# Side-chain edits in a minibinder against an archaeal acetyltransferase

The target was ribosomal protein S18-alanine N-acetyltransferase from Archaea.

Target sequence: MYLRYFSVDDLTQVYNLACQALSERYDPTLFMTISSSWPEGFIVVGSPSGIKAFILGVTTSPMSARILMFAVCPEMRGMGIGTILMGRFLEECRKKGIRVVSLEVRKSNNAAIRFYYKAGFQSVDVIRHYYNDGEDAYLMQMFL

Starting binder sequence: GVVLRAEDMSPETLDRVMRFMFEYMLRNLKRHGRFRRIGSSEEELFEEFRRSFERYPNRYLEAFVGFLEEEDREALEELLEIAR

Predicted complex (target, then binder):
Amino acid sequence: MYLRYFSVDDLTQVYNLACQALSERYDPTLFMTISSSWPEGFIVVGSPSGIKAFILGVTTSPMSARILMFAVCPEMRGMGIGTILMGRFLEECRKKGIRVVSLEVRKSNNAAIRFYYKAGFQSVDVIRHYYNDGEDAYLMQMFL
Amino acid sequence: GVVLRAEDMSPETLDRVMRFMFEYMLRNLKRHGRFRRIGSSEEELFEEFRRSFERYPNRYLEAFVGFLEEEDREALEELLEIAR
């Protein structure tokens, strides 16, 4: 397995993984639109059998970024792939001059919350009714 | 279904289709709460969409036609002046 930046040829596989891992149906033009402003913030894990994980970030100011999507295929969870991918994403953030990384996560997603704590994020706020089903989000931040 | 190619459309029709695709993406994004997570205004997101679409118009059209729900295809066909 190897890390590289997203390319438009990855679109179908990334779209399918997002739908599987995030339990939502996405408009695939979103991935192409978001990646154009910061290609280095869109990193995929490739293998001979296809794309196994991805992280998609955007810059929100010259020194801040937000993780919009972070997905690992179910069969690869618990194998450290998420940790490797996050580490590479944070490296790209540092190269960009990013000093703060933020994300939102469902209050009920304990596995993701634990992962983000281990990665160095802390909960800094609660966003009421952030998700369409009414669930709150934790806003989590990490300083680089 | 219909295969859409940018080279088969007038500039005016292509612009209308591009705007339809953007509004469809935005509607989807708002349903899932993700628009707030992007941090861009609608105008800023539209300019990013337009610029990226101009670079990869046929990739956008292909992905969109494959994503578009059956109930929304009638609206797209009306924009294309496809009398079918």

All structures and effects described here were computed, and none was confirmed by experiment.

## The loop after helix 2 and the faces of the binder helices

The first edit, Ser40Lys, was expected to enhance affinity. Serine in this binder loop had made no lasting contact, while lysine only grazed target Ser37 and Thr59, and binder Glu48 lost its hydrogen bond to target Ser36. These contacts did not explain the gain, but the variant became the running best.

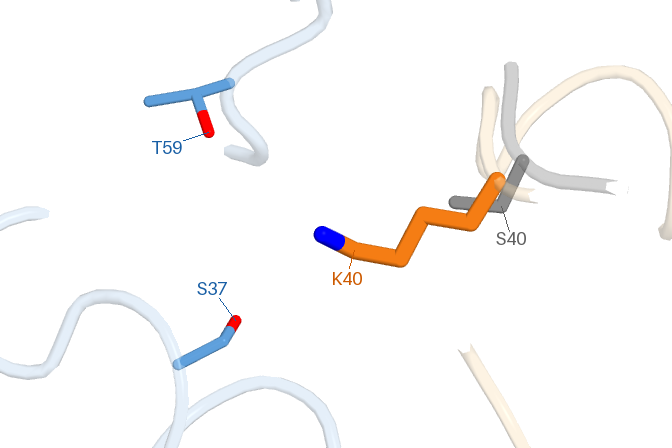
Ser40Lys near target Ser37 and Thr59, with the old side chain in gray, the new one in orange and target residues in blue. Only one of the repeated predictions is pictured each time, with dashes for its possible hydrogen bonds; the text counts only contacts that most of the models share.

Combining Met25Tyr, Asn28Phe and Phe49Asn produced a large predicted loss. The new helix 1 rings lay against target Tyr26, Asp27, Thr29 and Leu30, but binder Leu29 lost its packing on Leu30. In helix 3, Asn49 exchanged packing on target Thr33 for a hydrogen bond. Weaker nonpolar packing may have outweighed the additions.

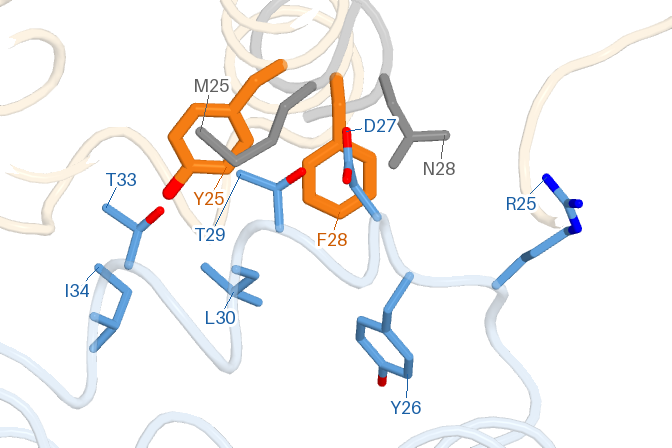
Met25Tyr and Asn28Phe beside target Tyr26, Asp27, Thr29 and Leu30.

Predicted affinity was far lower with Arg34Glu, Phe49Arg and Tyr60Trp. No reliable binding arrangement emerged, leaving the cause uncertain. Binder Arg34 in helix 2 had formed a salt bridge with target Glu24, which glutamate might repel, and both replaced aromatics had engaged target Thr33.

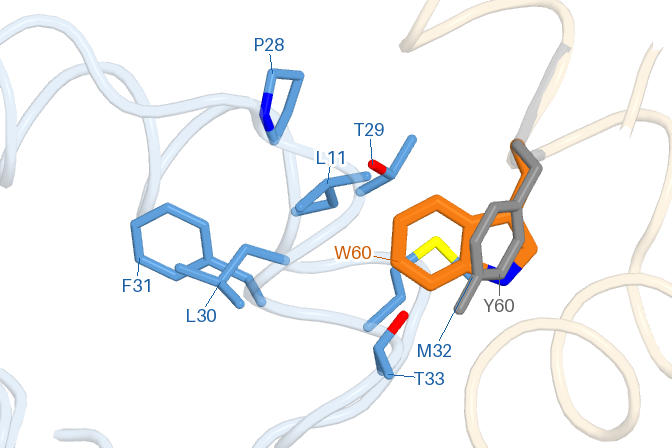
Tyr60Trp, with the variant laid onto the earlier pose, near target Thr29, Met32 and Thr33.

Met25Leu alone was predicted to be harmless. Leucine rested on target Asp27 and Leu30 as methionine had, suggesting that either medium-sized hydrophobic side chain suited the site. The edit was not retained.

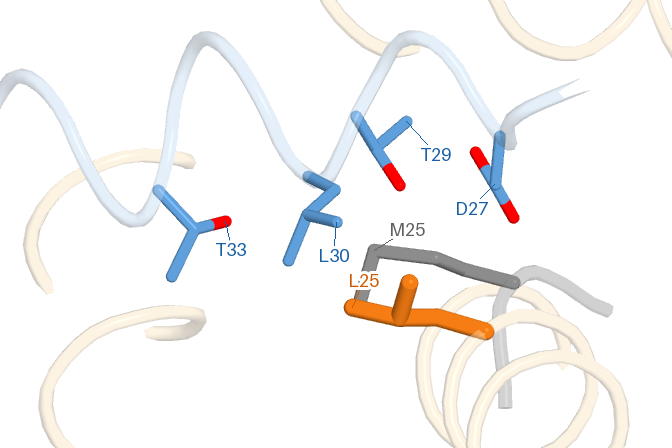
Met25Leu beside target Asp27, Thr29, Leu30 and Thr33.

The helix 4 pair Tyr60Trp and Phe67His was expected to reduce affinity sharply. Binder Tyr60 had hydrogen-bonded to target Thr33, and Phe67 had covered target Tyr15 and Arg25 through Pro28. Tryptophan lacks tyrosine's hydroxyl and histidine is more polar than phenylalanine, but the complex was too uncertain to show which mattered.

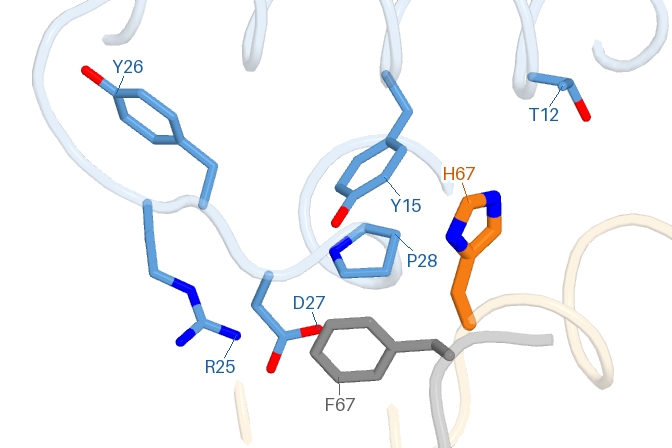
Phe67His near target Tyr15 and Arg25 through Pro28.

A large predicted loss followed Met25Trp, Leu29Phe and Tyr56Arg. Binder Trp25 reached further, to target Thr33 and Ile34, but Phe29 left target Leu30 and Arg56 left target Met32. Binder Tyr60 also lost its bond to the Thr33 side chain. The enlarged helix 1 residues may have disturbed the fit along this target helix.

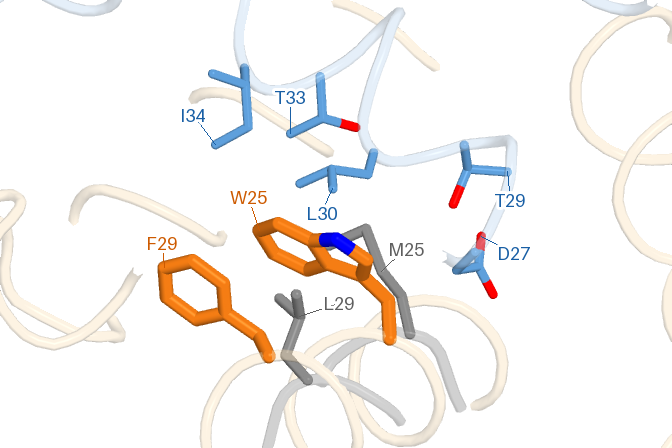
Met25Trp and Leu29Phe near target Asp27, Leu30, Thr33 and Ile34.

## The target surface from Glu24 to Thr33

Arg34Lys with Phe67Val left predicted affinity essentially unchanged, and neither was kept. Binder Lys34 traded the salt bridge with target Glu24 for packing and a hydrogen bond to the target Arg25 backbone. Val67 still touched target Tyr15 and Pro28, and new helix 1 contacts may have offset its smaller surface.

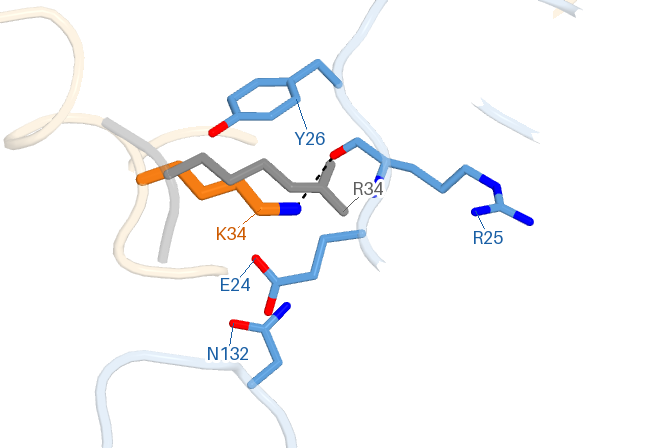
Arg34Lys beside target Glu24, Arg25, Tyr26 and Asn132.

Together, Leu29Glu and Arg34Trp were predicted to be very harmful. Binder Glu29 lost contact with target Leu30, a poor partner for a carboxylate. Trp34 settled on that leucine instead, giving up arginine's contacts with target Glu24 and Tyr26. Either change could have been costly.

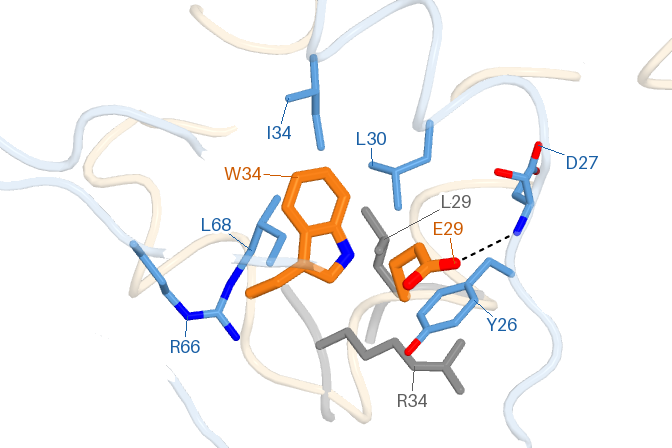
Arg34Trp and Leu29Glu, with the old binder laid onto the new pose, near target Tyr26, Leu30 and Leu68.

The variant carrying Arg59His, Phe64Gln and Phe67Gln had much lower predicted affinity. The binder shifted, and none of these helix 4 residues held a stable contact. Removing the Phe67 packing together with the salt bridge from binder Arg59 to target Asp9 plausibly unseated the helix.

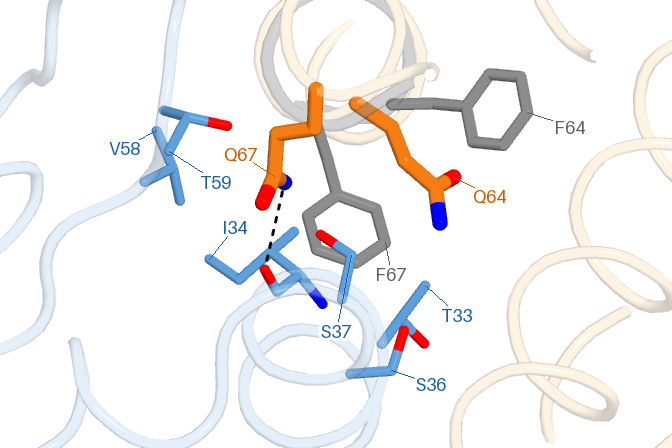
Phe67Gln and Phe64Gln, with the old binder laid onto the new pose, near target Thr33, Ser37 and Thr59.

Arg34Lys, Lys40Thr and Arg59Met were expected to reduce affinity greatly. Binder Lys34 kept the salt bridge to target Glu24 but moved from target Tyr26 to Tyr130. Thr40 made no persistent contact, and Met59 touched target Val8 in place of Asp9 and Met32. Lys34 had been tolerated earlier, which cast some suspicion on the other edits.

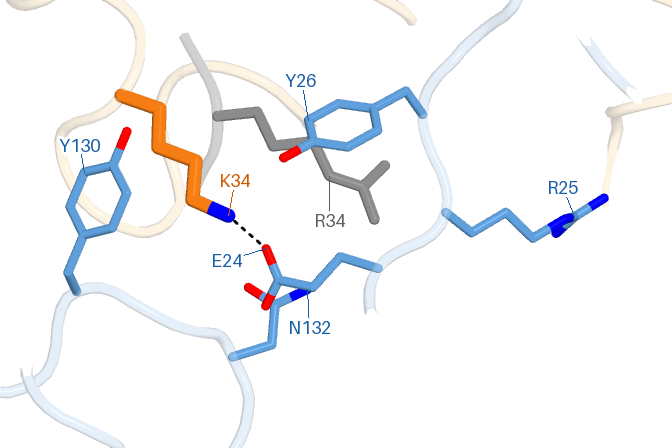
Arg34Lys near target Glu24, Tyr26 and Tyr130.

Predicted affinity fell steeply with Met25Tyr, His32Asp and Tyr56Ile. The binder could not be placed reliably, so contacts offered no explanation. As in earlier losses, an aromatic residue occupied binder position 25, although that change was never isolated.

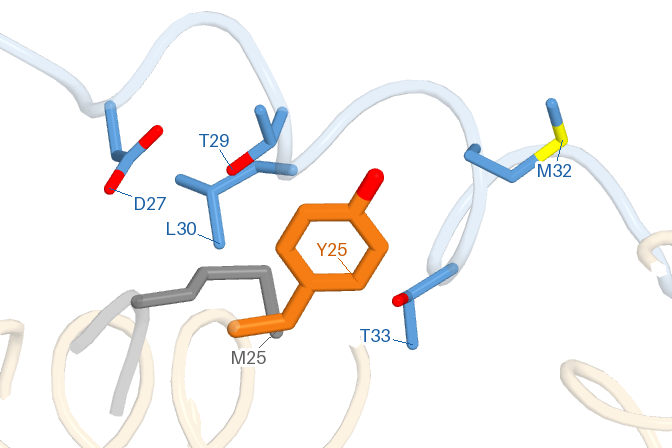
Met25Tyr near target Asp27, Thr29, Leu30 and Thr33.

Arg59Trp and Phe67Lys gave a large predicted loss. Binder Trp59 lay against target Leu11, Thr29 and Met32 but could not pair with Asp9. Lys67 formed a salt bridge with target Asp27, while both it and binder Ala63 lost packing on target Pro28. The new charge pair apparently did not compensate.

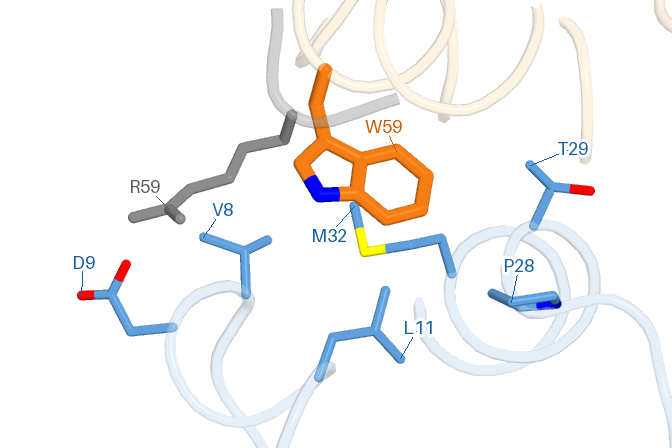
Arg59Trp among target Asp9, Leu11, Thr29 and Met32.

On its own, Tyr60Leu was predicted to be harmful. Leucine preserved packing on target Thr29 and Met32 but could not hydrogen-bond to the backbone or side chain of Thr33, suggesting that the tyrosine hydroxyl mattered. The running best still carried only Ser40Lys.

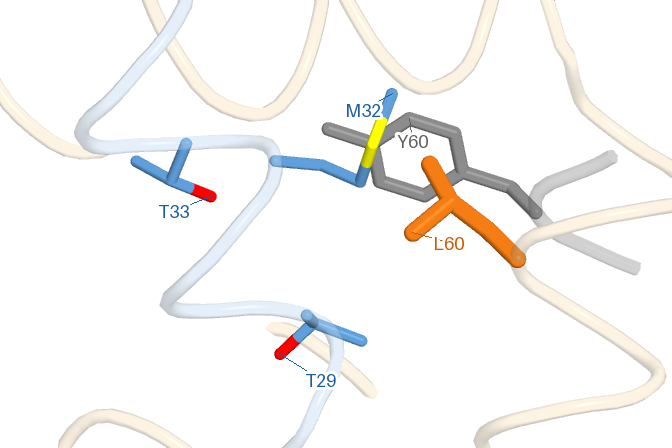
Tyr60Leu beside target Thr29, Met32 and Thr33.

## Binder helices 3 and 4

Tyr24Arg with Glu48Ile yielded a predicted gain and became the running best. Binder position 24 only brushed target Asp27 before and after. In helix 3, Ile48 packed against target Thr33 as well as Ser37, while binder Asn28 engaged target Tyr26 and Asp27 more closely. Better packing may have outweighed the loss of binder Arg59's salt bridge, though neither edit was tested alone.

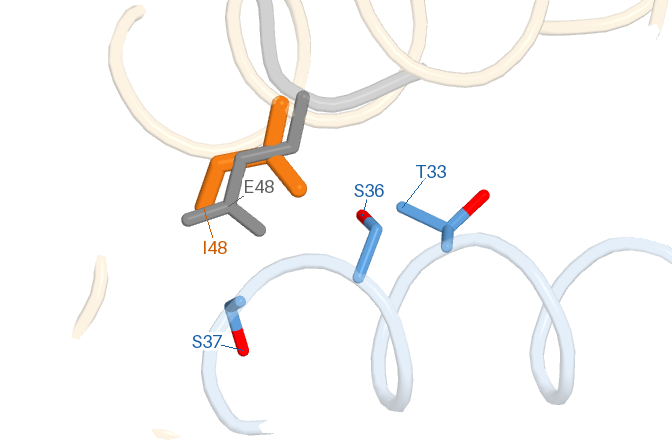
Glu48Ile beside target Thr33, Ser36 and Ser37.

Arg55Phe made no appreciable difference to predicted affinity and was not retained. Neither side chain at this helix 3 position held onto the target, consistent with a site outside the interface.

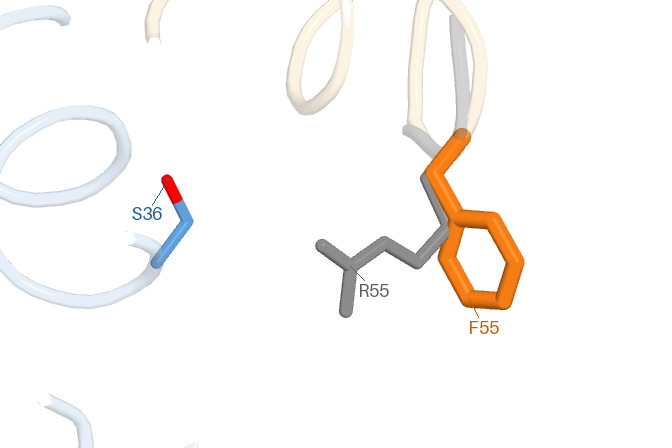
Arg55Phe near target Ser36.

Phe67Tyr was predicted to be neutral and was also set aside. Both rings covered target Tyr26, Asp27 and Pro28, so the added hydroxyl seemed to contribute little.

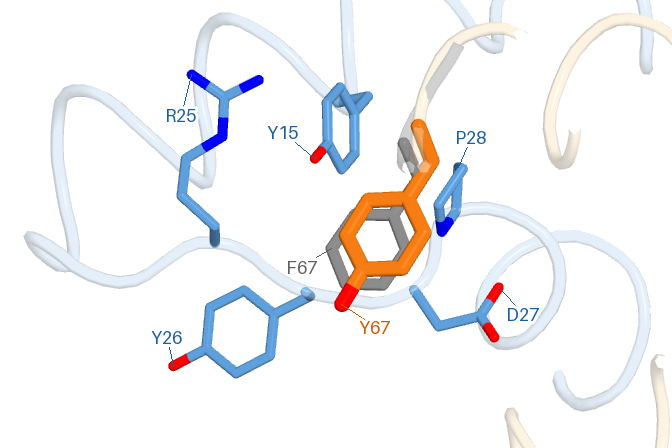
Phe67Tyr near target Tyr15 and Arg25 through Pro28.

## Binder helices 1 and 2 around target Tyr26

Predicted affinity was higher with Met25Leu, His32Trp and Arg34Met, all of which entered the running best. Binder Leu25 kept methionine's contacts, and Trp32 spread across target Glu24, Arg25 and Tyr26. Met34 packed against target Tyr26 and Leu68, removing a positive charge from beside target Arg66. Because Met25Leu had earlier been neutral, broader packing and reduced repulsion from the other two edits were the likelier causes.

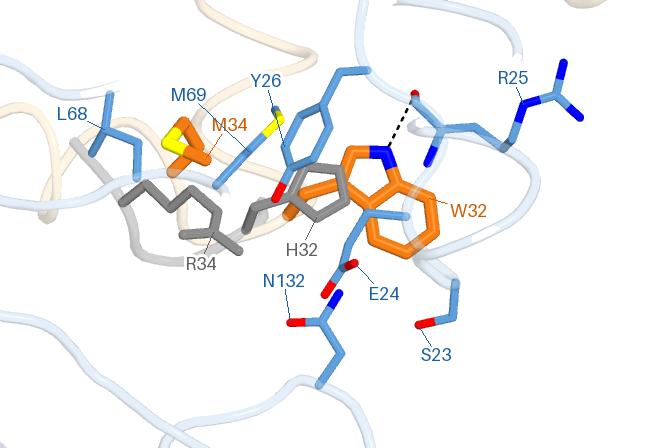
His32Trp and Arg34Met among target Glu24, Arg25, Tyr26 and Leu68.

Trp32His, Arg59Lys and Glu71Val were together predicted to be harmless, but were not carried forward. Binder His32 hydrogen-bonded to target Glu24, Lys59 maintained a salt bridge with target Asp9, and Val71 gave up one with target Arg25. Neither Trp32 nor Glu71 therefore appeared indispensable.

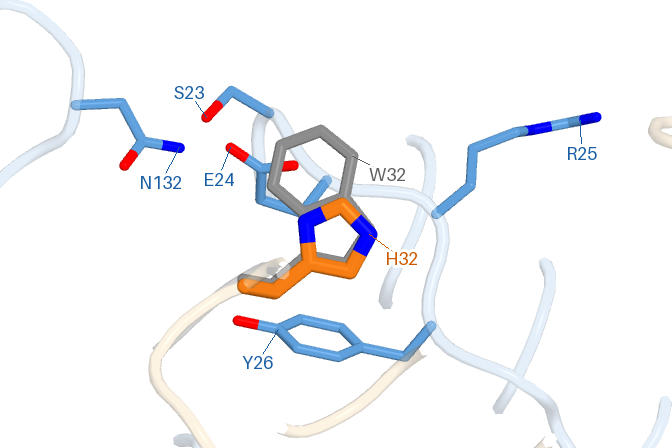
Trp32His beside target Glu24, Arg25, Tyr26 and Asn132.

Leu26Lys, Asn28His and Arg59Glu brought a large predicted loss. Binder His28 lacked asparagine's hydrogen bonds to the backbone of target Arg25 and Asp27, and Glu59 replaced the partner of target Asp9 with a like charge. Position 26 had no regular target contact, though lysine there might have disturbed the binder's own fold.

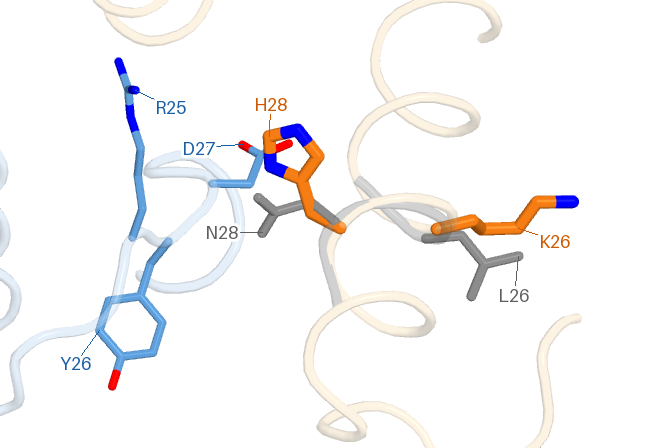
Asn28His and Leu26Lys near target Arg25, Tyr26 and Asp27.

## The interface as a whole

The best design overall combined Tyr24Arg, Met25Leu, His32Trp, Arg34Met, Ser40Lys and Glu48Ile. Its interface was confidently modelled, and its predicted affinity was far higher than that of the starting binder.

Final binder sequence: GVVLRAEDMSPETLDRVMRFMFERLLRNLKRWGMFRRIGKSEEELFEIFRRSFERYPNRYLEAFVGFLEEEDREALEELLEIAR

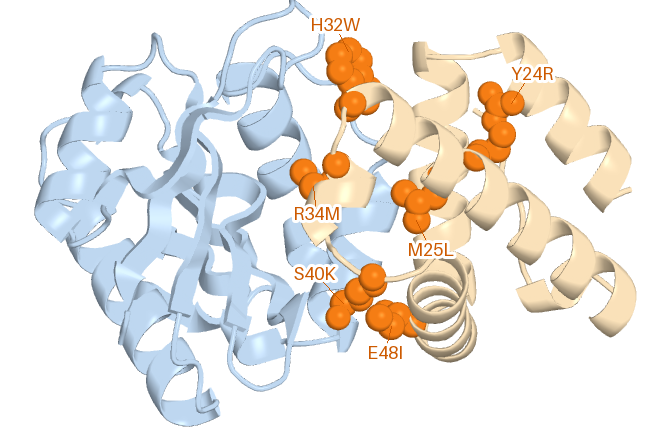
The final complex, with the target in pale blue, the binder in pale orange and side chains that differ from the start as orange spheres.

The predictions favored close packing along target Glu24 to Ser37. On the binder, this meant leucine or methionine at 25, leucine at 29, tryptophan or histidine at 32, Met34, Ile48 and Phe49. Position 67 accepted phenylalanine, tyrosine or, alongside Lys34, valine. Polar anchors came from binder Asn28 on the target backbone, Tyr60 at target Thr33, the unedited Arg37 at target Glu104, and arginine or lysine at 59 near target Asp9. Lysine was preferred to serine at binder position 40.

The predictions disfavored replacing binder Tyr60. They also argued against aromatics at 25 or 28, bulk or charge at 29, polar residues at 49, histidine, glutamine or lysine at 67, and losing the positive charge at 59, although these changes were only ever examined alongside other edits.